The target was an HNH endonuclease domain protein from Bacillota. Its site was a patch of helices bearing aromatic and aliphatic side chains, bordered by loops rich in charged and polar residues.

Target sequence: MKGLPWGLYYNEHKDRQDLDPGKLEKEIQRLMGDEDVSKKSGIYEYLLTGKEKLLNIRSFDRRDKLAAYERQGHKCAGCGKEFDFDELQGDHIVPWSKGGKTIAENCQMLCGDCNIKKSNH

We began with a helical minibinder of 65 residues: SEKEEREVIRQRIVITKIFIGMVEFAIEEMEEEEPDEENEKEIKSAKKFRKFLKKQLKKYKKKLN

Predicted starting complex, target first:
């Protein structure tokens, strides 16, 4: 935010008619209370831009990833091929943007290729 | 119409609140950095803008009532 031309930025957004004020007020409260939103300072800009990375959504810890890895039989959940644990990445089965929580039941392990494929959909 | 005008005001209120939130976090972050002339100028600018936003928010809330 350093060096941001505040007046210009505000003027670009102040007359937007595509935002629902009631919805935004509720979203602010919901996101402030969401334990998976680890960067609360990003909430306001996220609501303007939709850029999820501003929120630094909580990643699965090692315990949850290992449980998913064992549950999946040491295989990628996407392609079914066998991988070492270090070759797989933790992924939300239901994306956070669609209501998915960072909990063990929502963790799957994907290889790089499947992770990229899911992100593009 | 009167309904449309009130909705525009409500939209400005929520956007102004969003910018108050952003500028407050920005001030907090800048105040935790090592002070230098440039940083202090930016803090002053951000605080001036925050005061402007809070004044605008009060103005818009009065128009709704």
């Amino acid at each position: 935010m350093k060096g941001l031309p505040w007046g210009l930025y505000y003027n670009e957004h102040k007359d937007r008619q595509d935002l629902d004020p009631g919805k935004l007020e509720k979203e602010i409260q919901r996101l402030m209370g969401d334990e998976d939103v680890s960067k609360k300072s990003g909430i306001y800009e996220y609501l303007l831009t939709g850029k999820e990375k501003l929120l630094n959504i909580r990643s699965f810890d090692r315990r949850d990833k290992l449980a998913a890895y064992e549950r999946q039989g040491h295989k990628c959940a996407g392609c079914g091929k066998e991988f070492d644990f270090d070759e797989l990445q933790g992924d939300h089965i239901v994306p956070w943007s669609k209501g998915g929580k960072t909990i063990a039941e929502n963790c799957q392990m994907l290889c790089g290729d499947c992770n990229i494929k899911k992100s593009n959909h | 119409s009167e309904k449309e005008e009130r909705e525009v005001i409500r939209q400005r209120i929520v956007i102004t609140k969003i910018f108050i939130g952003m500028v407050e976090f920005a001030i907090e972050e800048m105040e935790e950095e090592e002070p230098d002339e440039e940083n202090e100028k930016e803090i002053k600018s951000a605080k001036k803008f925050r005061k402007f936003l809070k004044k605008q928010l009060k103005k818009y809330k009065k128009k709704l009532n």

Every structure and binding effect here was predicted by computation, not measured.

## Candidate 1: positions 7 and 17

The binder received glycine in place of Glu7 and methionine in place of Lys17. Predicted affinity showed no real departure from the starting design, which was kept. In the first helix, Lys17 had formed a salt bridge with target Glu25, and Glu7 had grazed target Pro21. Both contacts vanished, though new hydrogen bonds from binder Gln11 and Arg12 to the target backbone may have compensated.

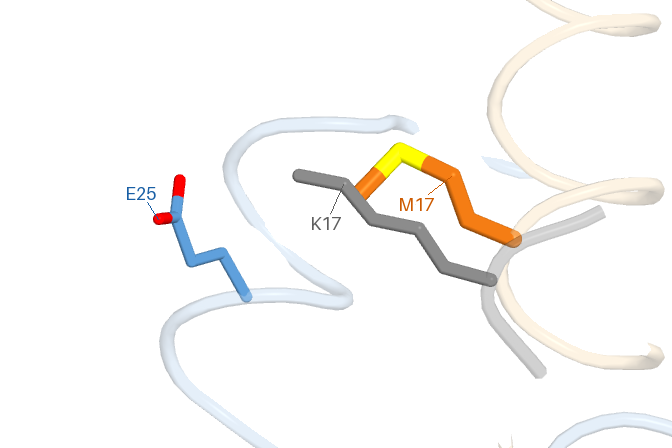
Methionine in place of Lys17 near target Glu25, with the old side chain gray, the new one orange and the target blue. Only one of the repeated predictions is pictured each time, with dashes for its possible hydrogen bonds; the description keeps to bonds found in a majority of the models.

## Candidate 2: positions 17, 25 and 53

Next came glutamate in place of Lys17, glycine in place of Phe25 and lysine in place of Leu53. Predicted affinity stayed about the same, and the changes were dropped. The bridge to target Glu25 went again, as did the ring's packing against target Lys40, Ser41 and Tyr44. Binder Lys53 still lay against target Tyr10, and a new salt bridge from binder Glu29 to target Lys39 perhaps offset the losses.

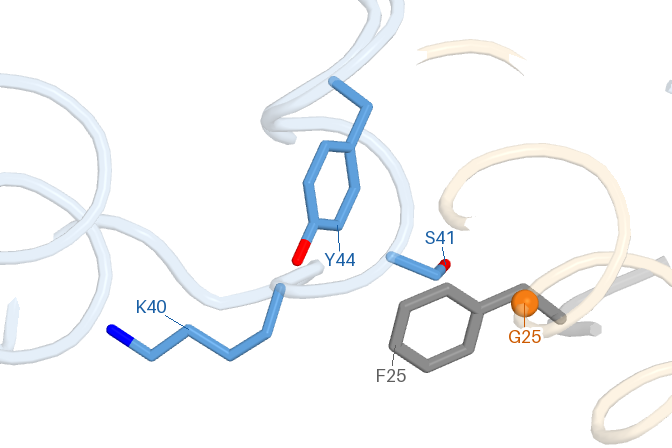
Glycine in place of Phe25, with target Lys40, Ser41 and Tyr44.

## Candidate 3: positions 10, 22 and 28

This candidate had lysine in place of Arg10, phenylalanine in place of Met22 and alanine in place of Glu28. Against the best design so far, it lost on predicted affinity. Met22 had nestled among target Met1, Trp6, Tyr9, Tyr44, Glu45 and Leu48; the ring reached target Leu4 but gave up Leu48. A flexible chain may fit there better, although binder Lys10 also loosened contact with target Pro21.

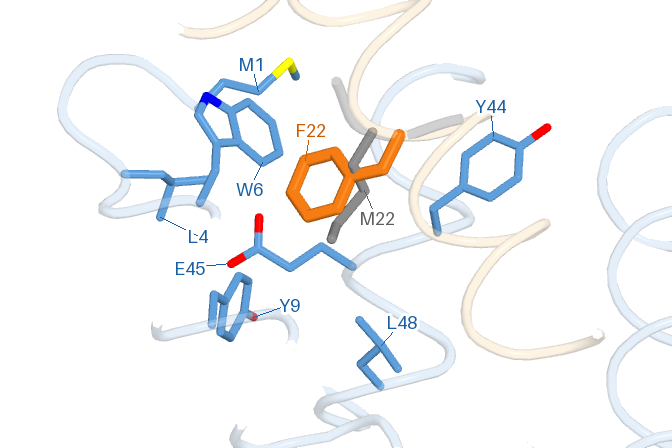
Phenylalanine in place of Met22, with target residues including Leu4, Trp6, Tyr44 and Leu48.

## Candidate 4: positions 21 and 60

With phenylalanine in place of Gly21 and leucine in place of Tyr60, computed affinity hardly moved, so neither was kept. The new ring rested against target Tyr44, while binder position 60 lost a faint touch on target Tyr10. Extra hydrophobic contact brought no evident net gain.

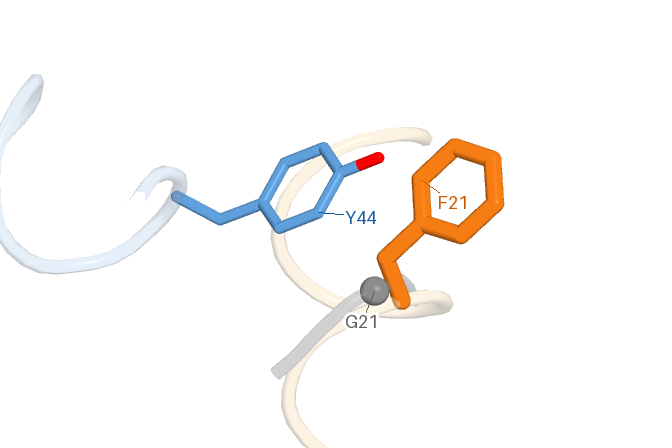
Phenylalanine in place of Gly21, beside target Tyr44.

## Candidate 5: positions 16 and 19

Here the changes were isoleucine in place of Thr16 and leucine in place of Phe19. Predicted affinity went down. Isoleucine, having no hydroxyl, lost threonine's hydrogen bond to target Tyr10. Leucine still met target Tyr9 and Tyr10 but, unlike the larger ring, fell short of His13 and Leu48. Either loss could have mattered.

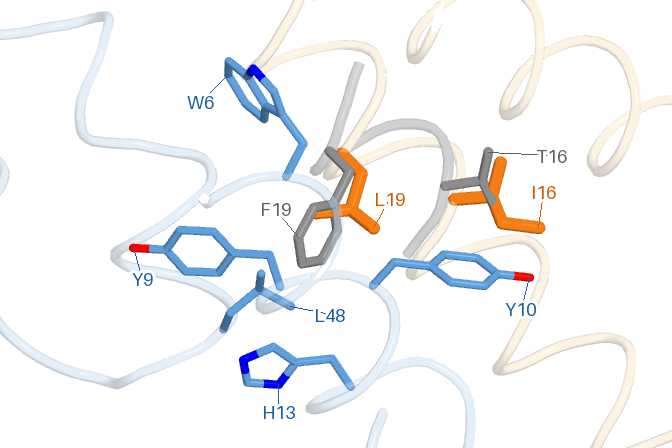
Leucine in place of Phe19 and isoleucine in place of Thr16, with target residues including Tyr9, Tyr10, His13 and Leu48.

## Candidate 6: positions 10 and 52

Isoleucine in place of Arg10 came with glycine in place of Phe52. The pair roughly tied with the best design so far on modelled affinity and was set aside. Isoleucine covered target Pro21 as arginine had, suggesting that this contact needed no charge. In the second helix, the binder gave up a ring against target Tyr10 at no apparent net cost.

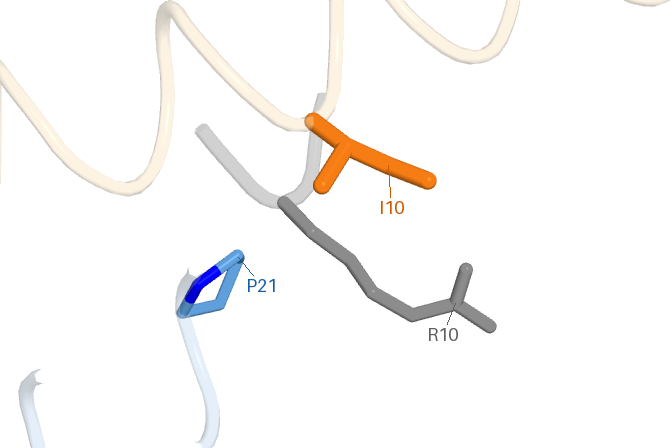
Isoleucine in place of Arg10, beside target Pro21.

## Candidate 7: positions 18, 29 and 42

The binder took glutamine in place of Ile18, histidine in place of Glu29 and aspartate in place of Glu42. The prediction was a steep decline in affinity, with no reliable bound arrangement. Ile18 had sat against target Tyr44 and Leu48, where a polar amide would plausibly be unwelcome. But Glu42 had hydrogen-bonded to the backbone of target Gly3, which a shorter aspartate might miss, so the cause remained open.

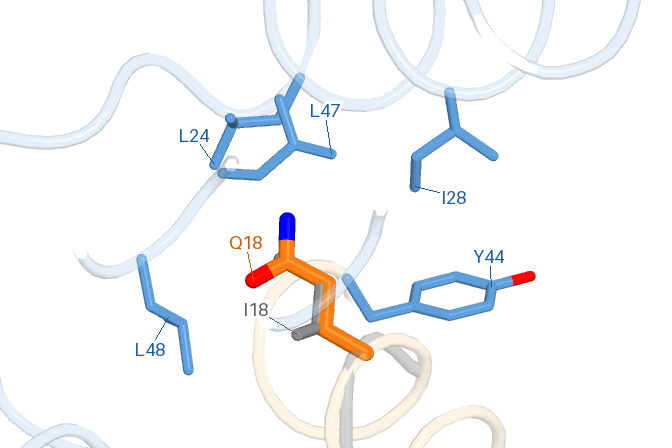
Glutamine in place of Ile18, laid onto the earlier design's pose, with target residues including Tyr44 and Leu48.

## Candidate 8: positions 26 and 52

Then came glycine in place of Ala26 and leucine in place of Phe52. Predicted affinity fell. The binder lost alanine's contact with target Met1 and Trp6, and phenylalanine's with target Tyr10. Since removing that ring had been tolerated in candidate 6, the combination may have mattered, but the contacts did not settle it.

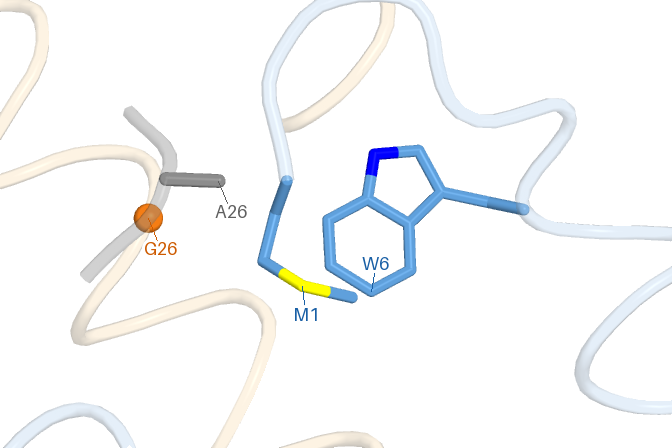
Glycine in place of Ala26, with target Met1 and Trp6.

## Candidate 9: positions 7, 12 and 14

This one carried tyrosine in place of Glu7, glutamine in place of Arg12 and isoleucine in place of Val14. It won on predicted affinity and became the best design so far, with all three changes carried forward.

Tyrosine settled against target Pro21, which glutamate had only brushed; aromatic faces often pair well with proline rings. Isoleucine brought an extra carbon to valine's contacts with target Pro21, Leu24 and Glu25, and binder Gln11 gained hydrogen bonds to the backbone of target Gln17 and Leu19. Together, these apparently outweighed losing arginine's salt bridge to target Asp15.

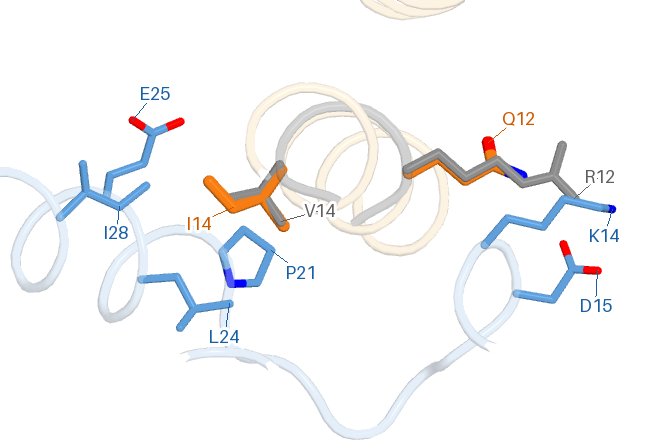
Isoleucine in place of Val14 and glutamine in place of Arg12, with target residues including Asp15, Pro21, Leu24 and Glu25.

## Candidate 10: positions 11, 25 and 49

That design then received glutamate in place of Gln11, tyrosine in place of Phe25 and valine in place of Phe49. Computed affinity showed a large decline. Glutamate lacks glutamine's donor group, and the hydrogen bonds to the backbone of target Gln17 and Leu19 disappeared. The ring at binder position 25 shifted away from target Met32, Lys40 and Tyr44, while the small valine kept target Trp6 but lost Tyr10. Each could have contributed.

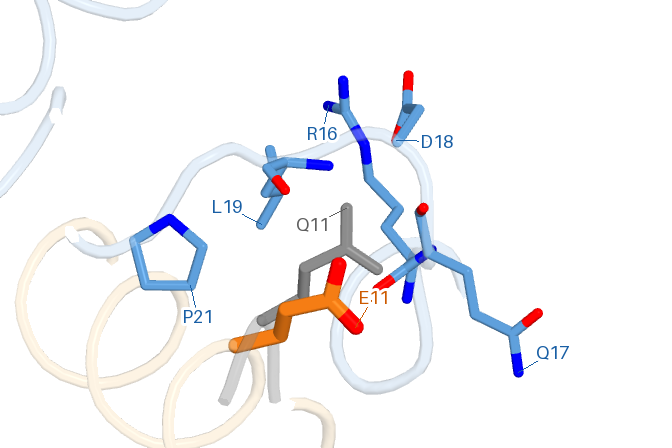
Glutamate in place of Gln11, with target residues including Gln17, Leu19 and Pro21.

## Candidate 11: positions 15, 19 and 23

The changes were aspartate in place of Ile15, isoleucine in place of Phe19 and isoleucine in place of Val23. Predicted affinity went far down, and the binder could not be placed with confidence. Ile15 had lain against target His13, Lys14 and Leu19. Burying a charge there would probably be costly, as might losing the binder's neighboring Phe19 ring or crowding target Trp6, which Val23 had touched.

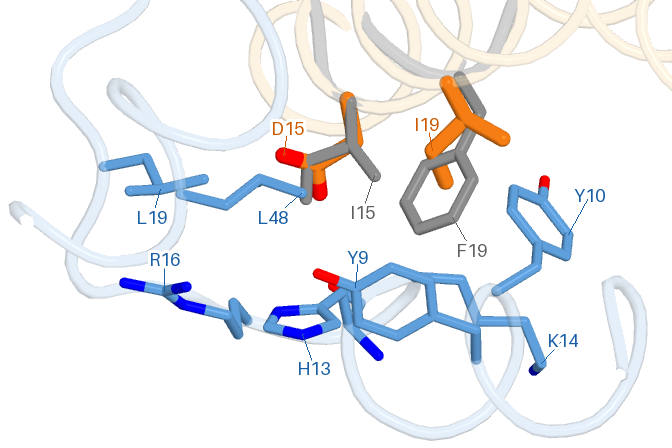
Aspartate in place of Ile15 and isoleucine in place of Phe19, laid onto the earlier design's pose, with target residues including Tyr10, His13 and Leu19.

## Candidate 12: positions 14, 15 and 19

Now the binder had leucine in place of Ile14, methionine in place of Ile15 and leucine in place of Phe19. Against the best design so far, it lost heavily on predicted affinity. No trustworthy complex emerged to show why. All three side chains remained hydrophobic, which suggested that the target surface they had covered, including His13, Pro21 and Leu48, was sensitive to shape as well.

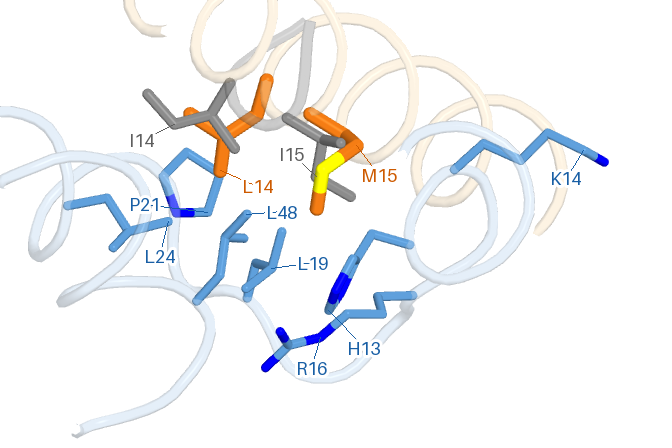
Methionine in place of Ile15 and leucine in place of Ile14, with target residues including His13, Leu19, Pro21 and Leu24.

## Candidate 13: positions 21, 22 and 26

This candidate combined histidine in place of Gly21, leucine in place of Met22 and glutamate in place of Ala26. The result was a decline in modelled affinity. Histidine leaned on target Tyr44, and glutamate added a hydrogen bond to the backbone of target Lys2. However, the shorter, branched leucine missed target Tyr9 and Leu48, and contacts with target Glu25 and Met32 lapsed elsewhere. Those losses may have exceeded the gains.

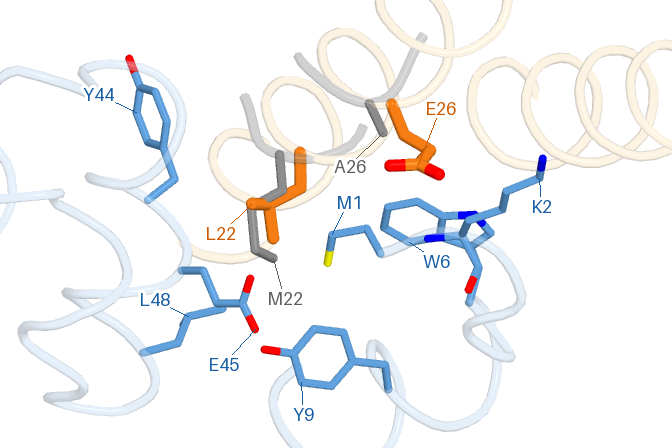
Leucine in place of Met22 and glutamate in place of Ala26, with target residues including Lys2, Trp6, Tyr9 and Leu48.

## Candidate 14: positions 7 and 49

With valine in place of Tyr7 and leucine in place of Phe49, predicted affinity dropped sharply. Valine made no lasting contact with target Pro21, and leucine reached target Trp6 but not Tyr10, just as valine had at position 49 in candidate 10. The reach of the binder's aromatic rings seemed valuable, though their shares could not be separated.

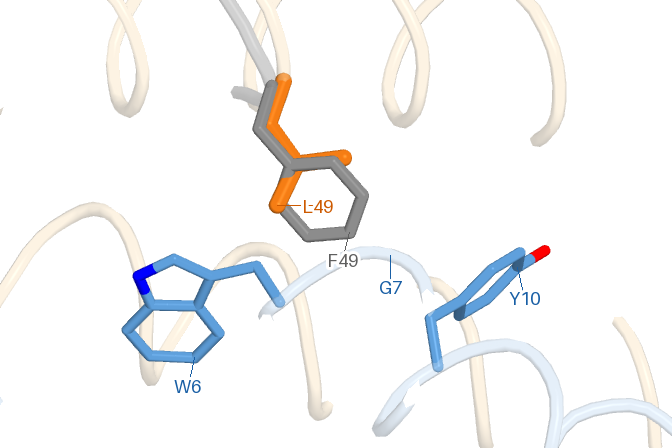
Leucine in place of Phe49, with target Trp6, Gly7 and Tyr10.

## Candidate 15: positions 8 and 42

Next were arginine in place of Val8 and histidine in place of Glu42. This candidate beat the best design so far on predicted affinity, and both changes were carried forward. Arginine, like valine, only skimmed target Gln17. Histidine traded a hydrogen bond to the backbone of target Gly3 for packing against target Lys2 and Gly3. A flat ring may suit that loop, but neither change was tested alone.

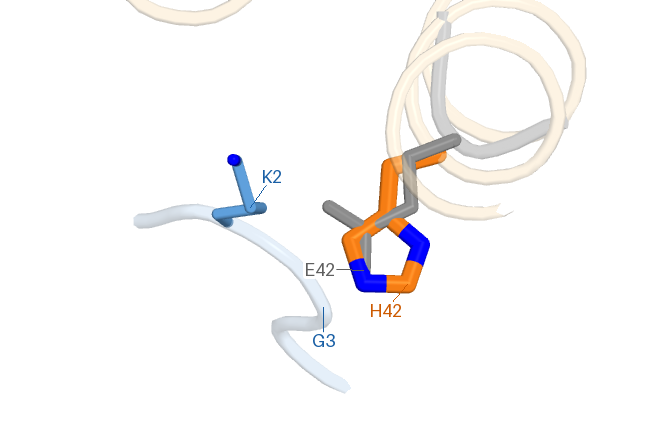
Histidine in place of Glu42, with target Lys2 and Gly3.

## Candidate 16: positions 19 and 21

The updated binder took alanine in place of Phe19 and alanine in place of Gly21. The calculation gave a large decline in affinity. Where the ring had spanned target Tyr9, Tyr10, His13 and Leu48, a methyl group reached only Tyr10, probably leaving a gap. New contacts, including binder Ala21 against target Tyr44 and hydrogen bonds to target Asp15 and Tyr10, evidently did not compensate.

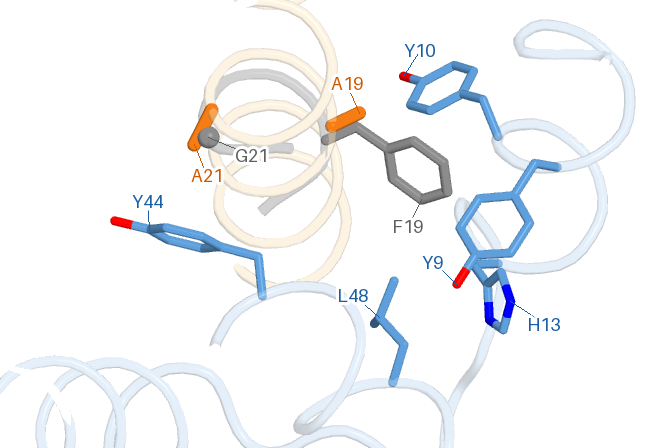
Alanine in place of both Phe19 and Gly21, with target Tyr9, Tyr10, His13, Tyr44 and Leu48.

## Candidate 17: positions 26 and 56

Glycine in place of Ala26 returned, alongside asparagine in place of Gln56. Predicted affinity stayed roughly level, and neither was adopted. Glycine lost alanine's contact with target Trp6, while asparagine, like glutamine, scarcely met target Tyr10. The decline in candidate 8 may therefore have depended on its other change or on the earlier background.

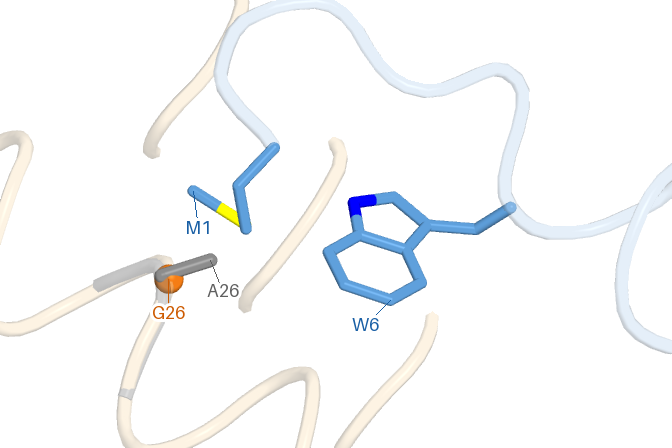
Glycine in place of Ala26, near target Met1 and Trp6.

## The resulting design

Candidate 15 was the best overall, with predicted binding far better than at the start. It carried tyrosine in place of Glu7, arginine in place of Val8, glutamine in place of Arg12, isoleucine in place of Val14 and histidine in place of Glu42, and its interface was modelled with confidence.

Final sequence: SEKEERYRIRQQIIITKIFIGMVEFAIEEMEEEEPDEENEKHIKSAKKFRKFLKKQLKKYKKKLN

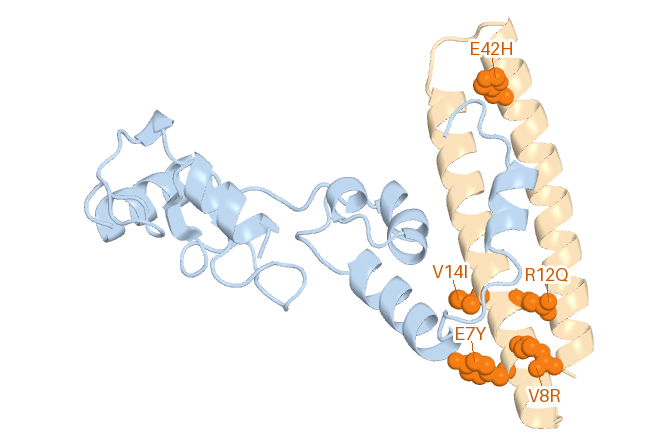
The whole final complex, with the target pale blue, the binder pale orange and side chains that differ from the start as orange spheres.

So what did this target want from a binder? Changes always came in groups, so each preference is an inference. The predictions favored a closely fitted hydrophobic face on the binder's first helix: isoleucines at 14, 15 and 18, phenylalanine at 19 reaching target His13 and Leu48, and a flexible methionine at 22. Around that core, they favored an aromatic ring at 7 against target Pro21, glutamine at 11 bonding to the target backbone, phenylalanine at 49 spanning target Trp6 and Tyr10, and possibly histidine at 42.

Binder positions 10 and 17 looked more forgiving, and the salt bridges to target Asp15 and Glu25 seemed expendable. The predictions argued against polar or charged side chains at binder positions 15 and 18, against reshaping the core even with other hydrophobic residues, and most consistently against smaller side chains in place of Phe19 or Phe49.